# Reshaping a minibinder against the bacterial protein Fic

Our target was the bacterial cell filamentation protein Fic: MRIEDETVWLTQAQMVDLFGRERTVITKHINNIFKEKELVEKSNVHFLHTPISDKPVKFYSLDVIISVGYRVKSQRGTQFRIWANSILKVTY

Our starting point was this 83-residue minibinder: ESYIERLREFLIEFFEEIIEALKKNGIISEKEKKELTKKLKKISYFSARRLFRKLLKAMREAKSSKEAQKALRDEFISFLNSQ

Predicted structure:
């Protein structure tokens, strides 16, 4: 799985945290990316079994993450939230 | 402007939001912020995508805000030094 060493995959929940938008909004944009054939689902979605979970976990590629971010930013004009601001506002 | 150019602009805006937060927290200097902003204007999409990957990895692996801020600063300084 060399792709995992050279790129990043995120779950839907991690994208919700990253972009600071409702899960339903994130899900809508992910579905539209594949419905509109901007990206191919087969190569941009992985199901991984981890030692921690009995169920496979769905992961999305870097290209999906970038497209979701772009779509979320543009949908409501200029409003965009990232979890980095939440985390980075914590001082000592 | 092409679809790739719009994605590049999004990534640059994302980086600038993080850089501003790091500057406000005293993690990077105003001089470092200005140098980063200047170099980011000229970054290609593929380089921006690579930097984004590194930032996401750093944020995912961080176990605290302090660790996250240090890791993000290190990635930006590495980018600055590679230019």
């Amino acid at each position: 799985m060399r792709i995992e060493d050279e790129t990043v995959w995120l779950t839907q929940a991690q994208m919700v945290d990253l972009f600071g938008r409702e899960r339903t909004v994130i899900t809508k944009h992910i579905n539209n990316i594949f419905k509109e054939k901007e990206l191919v689902e087969k190569s941009n979605v992985h199901f991984l079994h981890t030692p921690i979970s009995d169920k496979p976990v769905k992961f999305y590629s870097l290209d999906v993450i970038i497209s979701v971010g772009y779509r979320v930013k543009s949908q409501r004009g200029t409003q965009f939230r990232i979890w980095a601001n939440s985390i980075l506002k914590v001082t000592y | 402007e092409s679809y790739i150019e719009r994605l590049r602009e999004f990534l640059i805006e994302f980086f600038e939001e993080i850089i501003e937060a790091l500057k406000k927290n005293g993690i990077i200097s105003e001089k470092e912020k200005k140098e980063l902003t200047k170099k980011l204007k000229k970054i290609s999409y593929f380089s921006a995508r690579r930097l984004f990957r590194k930032l996401l990895k750093a944020m995912r692996e961080a176990k605290s805000s302090k660790e996250a801020q240090k890791a993000l600063r290190d990635e930006f300084i590495s980018f600055l030094n590679s230019q």

The site was a largely helical face of Fic. The binder's helix 1 lay across the target's I66, Y70 and F80, helix 3 covered L62 and reached the loop from E6 to V8, and helix 4 approached I87 and L88.

Every structure and verdict you will meet here came from computation, with no experiment behind it. Each round mutated the running best, and mutations always refer to the binder.

## 1. R49H

We began in helix 3, where R49 lay against the target's L62 and I66 and formed a salt bridge with its D63. Against the running best, R49H likely lost on binding, by a wide margin. No reliable complex emerged. Histidine is shorter and mostly neutral, so it probably could not replace that salt bridge.

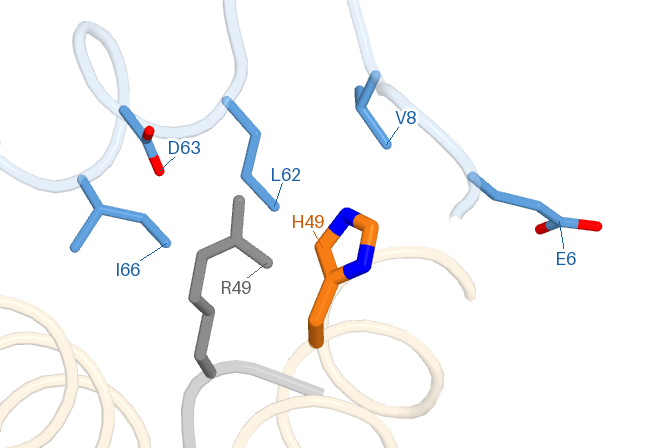
R49H near the target's L62, D63 and I66, with the old side chain gray, the new one orange and target residues blue. Only one of the repeated predictions is pictured each time, with dashes for its possible hydrogen bonds; only those that persist from model to model count as bonds in the text.

## 2. Y45F

Y45, also in helix 3, only grazed the target's D63 and I66. By the model's reckoning, the Y45F variant was a far weaker binder than the running best. It found no convincing placement. Only a hydroxyl had gone, and such faint contacts do not explain so large a loss.

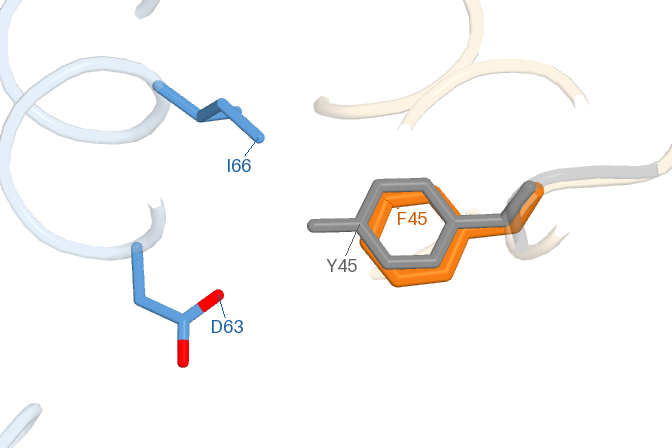
Y45F, overlaid on the earlier pose, beside the target's D63 and I66.

## 3. Y3L

Early in helix 1, Y3 leaned on the target's E38 and hydrogen-bonded to it. In the Y3L variant, predicted recognition of the target was much poorer. The docking became uncertain, plausibly because leucine offers a carboxylate no polar partner.

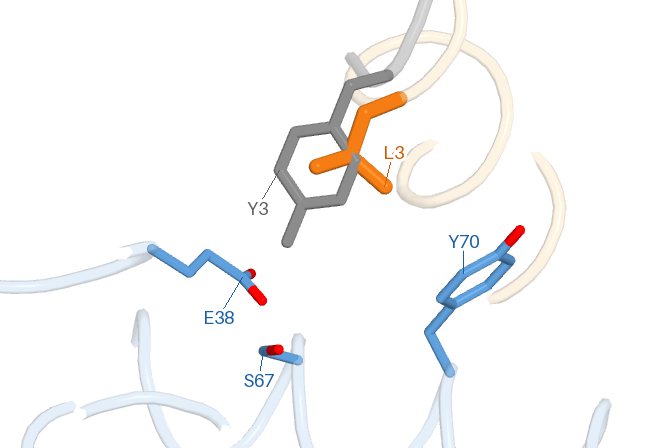
Y3L, overlaid on the earlier pose, near the target's E38, S67 and Y70.

## 4. R6K+F14Y+Y45M

R6 hydrogen-bonded to the target's Y70, F14 touched its F80, and Y45 skimmed its D63 and I66. The prediction for R6K+F14Y+Y45M: a much worse binder. With no trustworthy complex, we could not divide the blame, though Y45 had already proved sensitive.

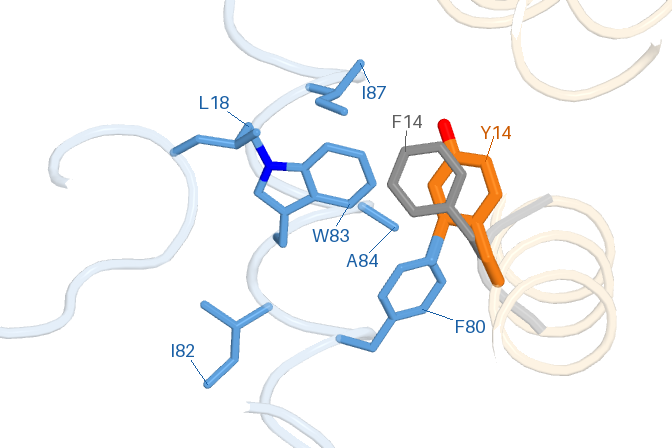
F14Y among the target's L18, F80, W83 and A84.

## 5. R6Y+F10M+E17D

Along helix 1, R6 met the target's Y70 and E17 its F80, while F10 nestled among its I66, G69, Y70, K73 and F80. The short version for R6Y+F10M+E17D: likely far worse binding. The model could not settle on a placement. Losing F10's broad ring was one suspect among three.

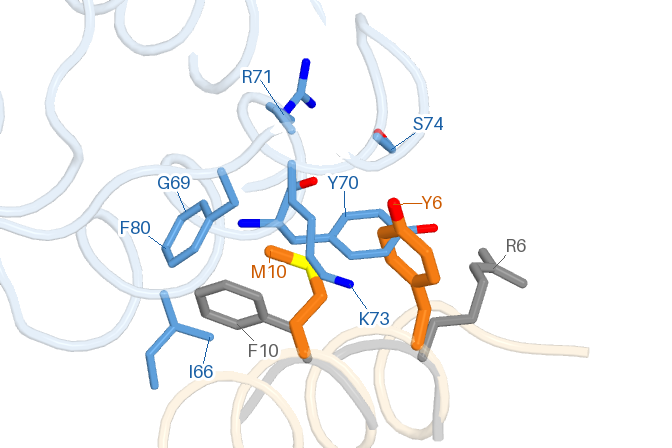
F10M and R6Y, overlaid on the earlier pose, around the target's I66, G69, Y70 and K73.

## 6. N25Y+F52K+L56Q

N25 brushed the target's L88. In helix 3, F52 covered the target's L62, I65 and I66, and L56 its V8, L18 and I65. Against the running best, N25Y+F52K+L56Q likely lost heavily on binding. No dependable complex formed, perhaps because two polar side chains now faced a greasy patch, where shedding water is costly.

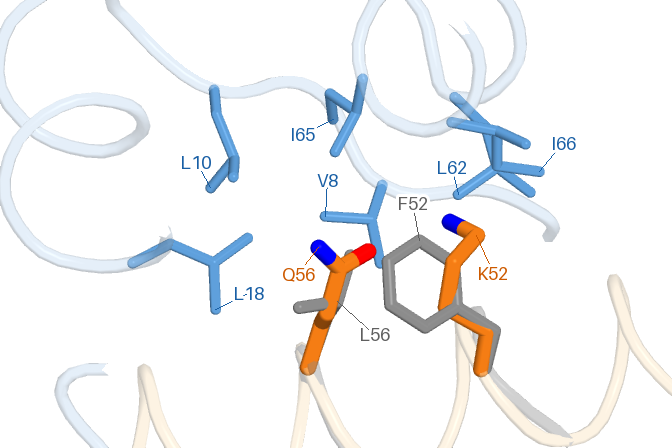
L56Q and F52K, overlaid on the earlier pose, facing the target's V8, L18, L62 and I65.

## 7. A21I

Late in helix 1, A21 touched the target's L88. By the model's reckoning, the A21I variant was about as good a binder as the running best. Isoleucine also reached the target's A84 and N85, so there seemed to be spare room with little reward for filling it. We kept alanine.

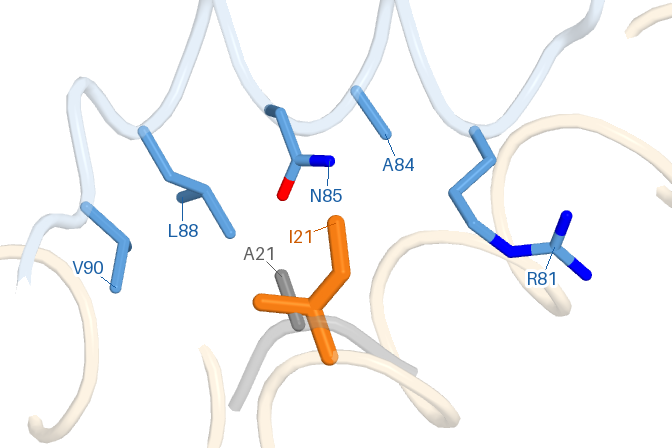
A21I beside the target's A84, N85 and L88.

## 8. L7H+F10L+F52I

L7, F10 and F52 all bore on the target's I66, and the first two on its Y70. In the L7H+F10L+F52I variant, computed recognition of the target was far poorer. Its position was unresolved. Removing two aromatic rings may have hollowed out the interface, although L7H could also have contributed.

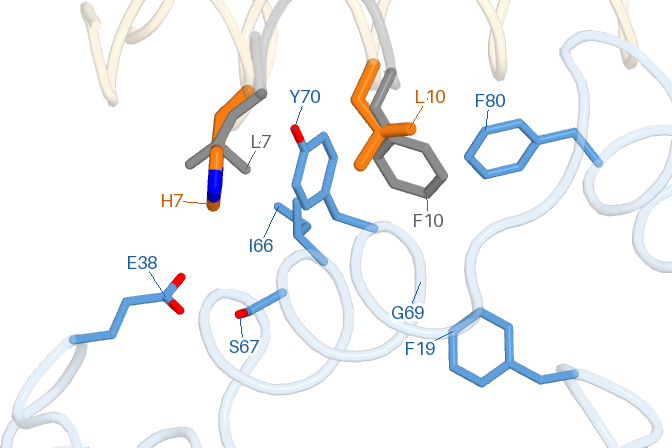
F10L and L7H near the target's I66, S67, G69 and Y70.

## 9. L56Y

We returned to L56 and its target neighbors V8, L18 and I65. The prediction for L56Y: essentially no change in binding. Tyrosine traded the target's I65 for W83, and the binder shifted. Its Y3 gained hydrogen bonds to the target's S67 and R71, while contacts with the target's K73, F80 and L88 were lost. These changes apparently balanced, and leucine stayed.

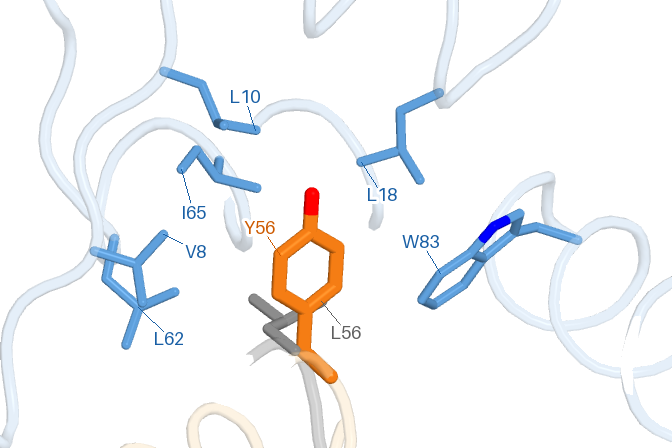
L56Y among the target's V8, L18, I65 and W83.

## 10. L11I+R53K+R60K

L11 touched the target's I66. R53 lay along the target's E6, T7, V8 and L62, hydrogen-bonding to the E6 backbone, and R60 bonded to the target's W9 backbone. The short version for L11I+R53K+R60K: likely much worse binding. No credible complex appeared. Preserving charge and greasiness was not enough, and the culprit remained unknown.

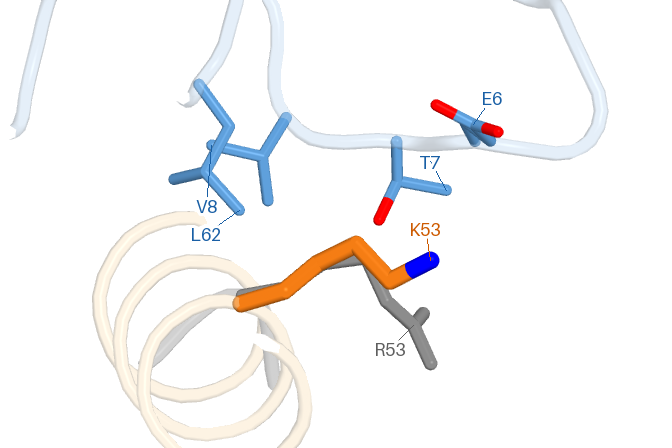
R53K beside the target's E6, T7, V8 and L62.

## 11. R49I+K57A+R60Q

In helix 3, R49 paired with the target's D63, K57 grazed its V8, and R60 held its W9 backbone. Against the running best, still the starting design, R49I+K57A+R60Q likely lost badly on binding. The placement was unreliable. As in round 1, removing the salt bridge offered a plausible explanation, though here it was not isolated.

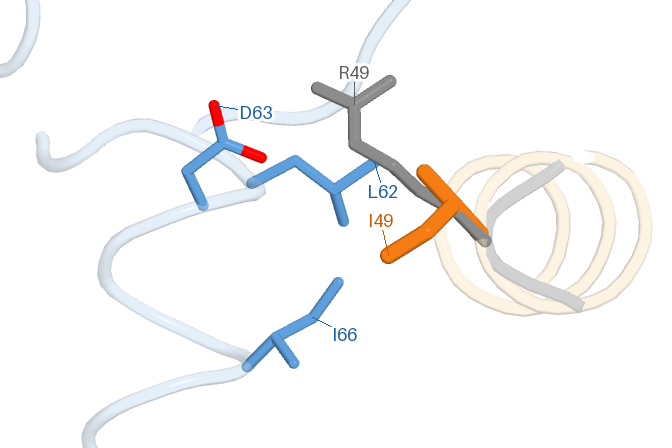
R49I, overlaid on the earlier pose, near the target's L62, D63 and I66.

## 12. A68I

A68, in helix 4, had no consistent contact with Fic. By the model's reckoning, the A68I variant was a stronger binder than the running best, and it took that place. Isoleucine only just reached the target's L88. It may have extended the hydrophobic rim or steadied the binder, but that light touch explained little.

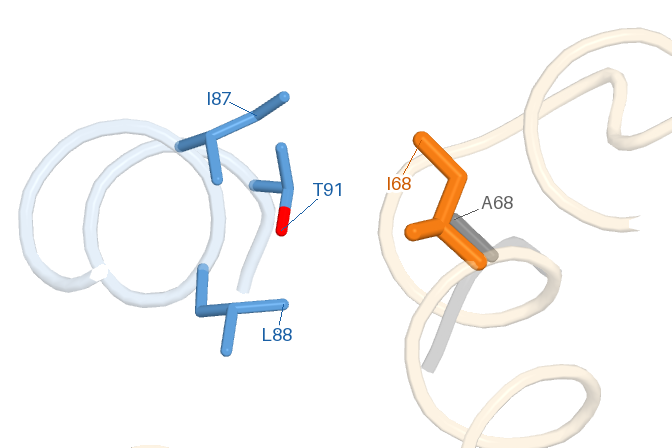
A68I near the target's I87, L88 and T91.

## 13. R53A+K57R+R60L

R53 and R60 hydrogen-bonded to the backbone of the target's E6 and W9, with K57 skimming its V8. In the R53A+K57R+R60L variant, predicted recognition of the target was better, and we carried all three forward.

Both backbone bonds disappeared. A53 still touched the target's E6, T7 and L62, R57 settled against its V8, and L60 met its L10. Elsewhere, the binder's N25 gained a hydrogen bond to the target's N85. Closer nonpolar packing may have compensated for the lost bonds, but no single mutation could take the credit.

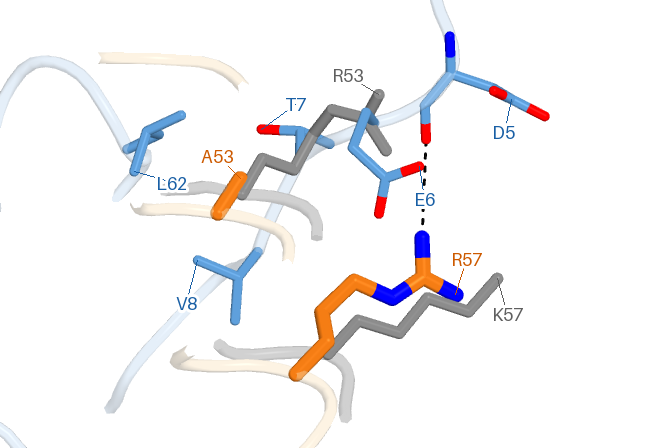
R53A and K57R along the target's E6, T7, V8 and L62.

## 14. F10Y+E13R+I68M

F10 occupied its hollow by the target's Y70, E13 now lacked a steady partner, and I68 rested on the target's I87. The prediction for F10Y+E13R+I68M: no real change in binding, so none was kept. Y10 retained the target's I66, G69 and Y70 but lost K73 and F80, while R13 and M68 made no lasting contact. Keeping a ring at position 10 may have preserved the essential fit.

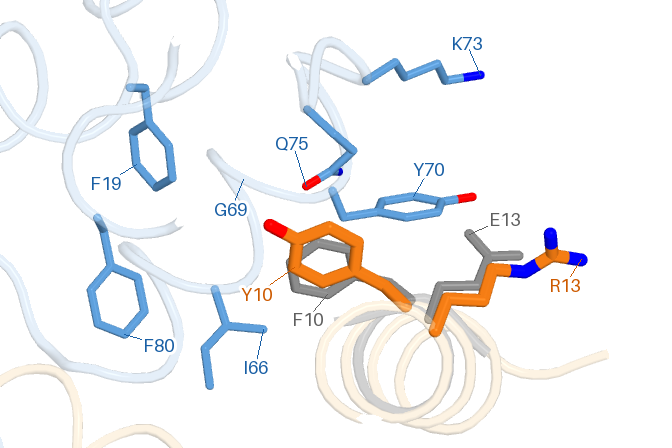
F10Y and E13R near the target's G69, Y70, K73 and F80.

## 15. R6M+Y45I+R50M

R6 hydrogen-bonded to the target's Y70, Y45 lightly touched its D63 and I66, and R50 lay against its E6. The short version for R6M+Y45I+R50M: likely far worse binding. M6 and M50 kept their neighbors, but the hydrogen bond vanished and I45 lost contact. The binder's K24 also approached the like-charged target R81. Weaker polar complementarity could have contributed, as could disturbing Y45 again.

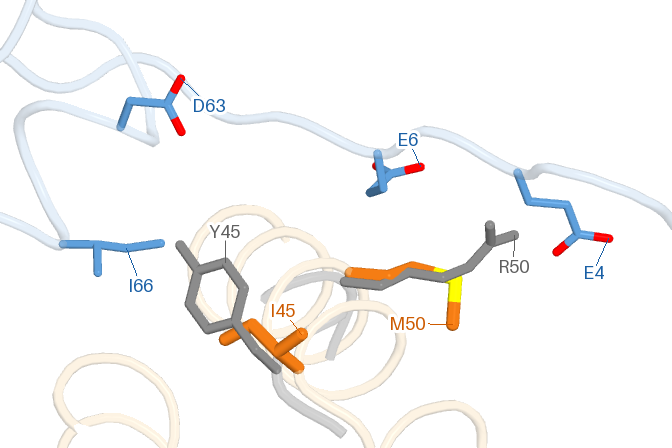
R50M and Y45I near the target's E6, D63 and I66.

## 16. Y3R+L7K+E17Q

In helix 1, Y3 hydrogen-bonded to the target's E38, and L7 touched its I66 and Y70. E17 lay by the target's F80 and now formed a salt bridge with its R81. Against the running best, Y3R+L7K+E17Q likely won on binding, and we adopted it.

R3 and K7 both formed salt bridges with the target's E38, and they hydrogen-bonded to its Y70 and S67, respectively. K7 also preserved leucine's contacts, as lysine's long carbon stem allows. Q17 swapped the salt bridge for a hydrogen bond to the target's R81 backbone. The new polar network plausibly outweighed R3's closeness to the target's positive R71, though the mutations were not tested separately.

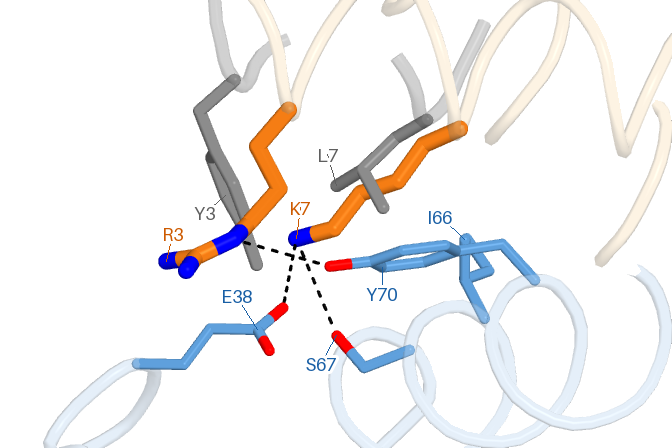
L7K and Y3R around the target's E38, I66, S67 and Y70.

## 17. A21Y+L55I+K63R

A21 touched the target's L88, while L55 in helix 3 and K63 in a loop had no regular target partners. By the model's reckoning, the A21Y+L55I+K63R variant was about as good a binder as the running best, which we retained. Y21 still met the target's L88, the other two stayed uninvolved, and the binder's N25 lost a hydrogen bond to the L88 backbone. Again, bulk at position 21 seemed to buy little.

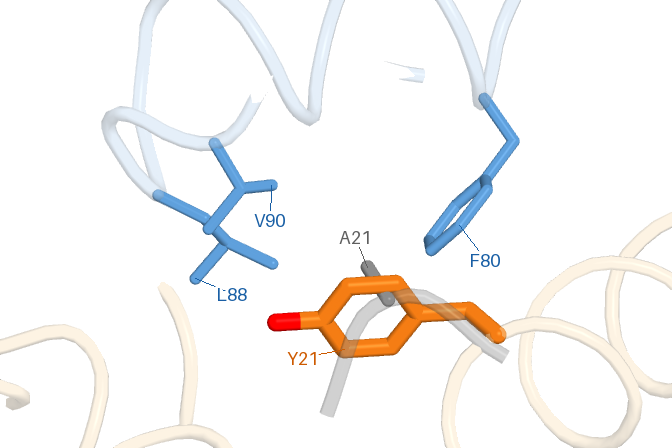
A21Y near the target's F80, L88 and V90.

## What Fic asks of a binder

The overall best came from round 16 and carried Y3R+L7K+E17Q+R53A+K57R+R60L+A68I. Its interface was confidently modelled, and its predicted binding was far better than at the start.

Here is its sequence: ESRIERKREFLIEFFEQIIEALKKNGIISEKEKKELTKKLKKISYFSARRLFAKLLRAMLEAKSSKEIQKALRDEFISFLNSQ

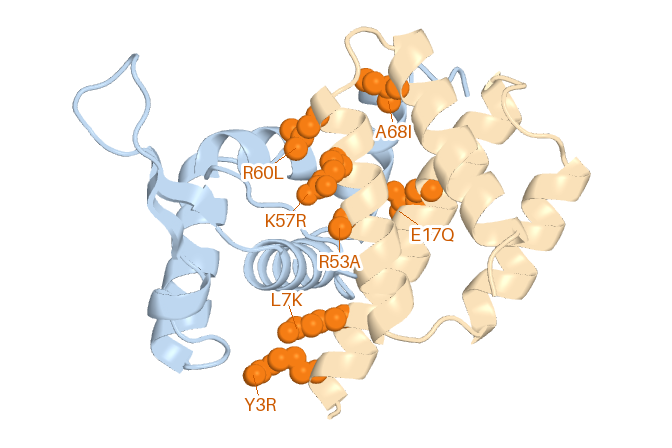
The whole final complex, with Fic pale blue, the binder pale orange and side chains that differ from the start as orange spheres.

The predictions favored a hydrophobic center, with an aromatic ring at binder position 10 against the target's G69 and Y70, F14 by its F80 and W83, and F52 over its L62, I65 and I66. Position 56 accepted leucine or tyrosine, and isoleucine helped at 68.

Around that center, they favored matched polar partners: long, positive side chains at 3 and 7 for the target's E38, accompanied by Q17, and arginine at 49 for its D63. Along the target's E6 to L10 loop, they preferred a small residue at 53, arginine at 57 and leucine at 60 as a set, with R57 ultimately forming a salt bridge to E6.

They argued against leucine at 3 and against replacing R49 or Y45, however modest the tyrosine's contacts looked. Changing R6, removing the rings at 10 or 52, and putting polar groups at 52 and 56 also looked risky, although that evidence came only from combined mutations.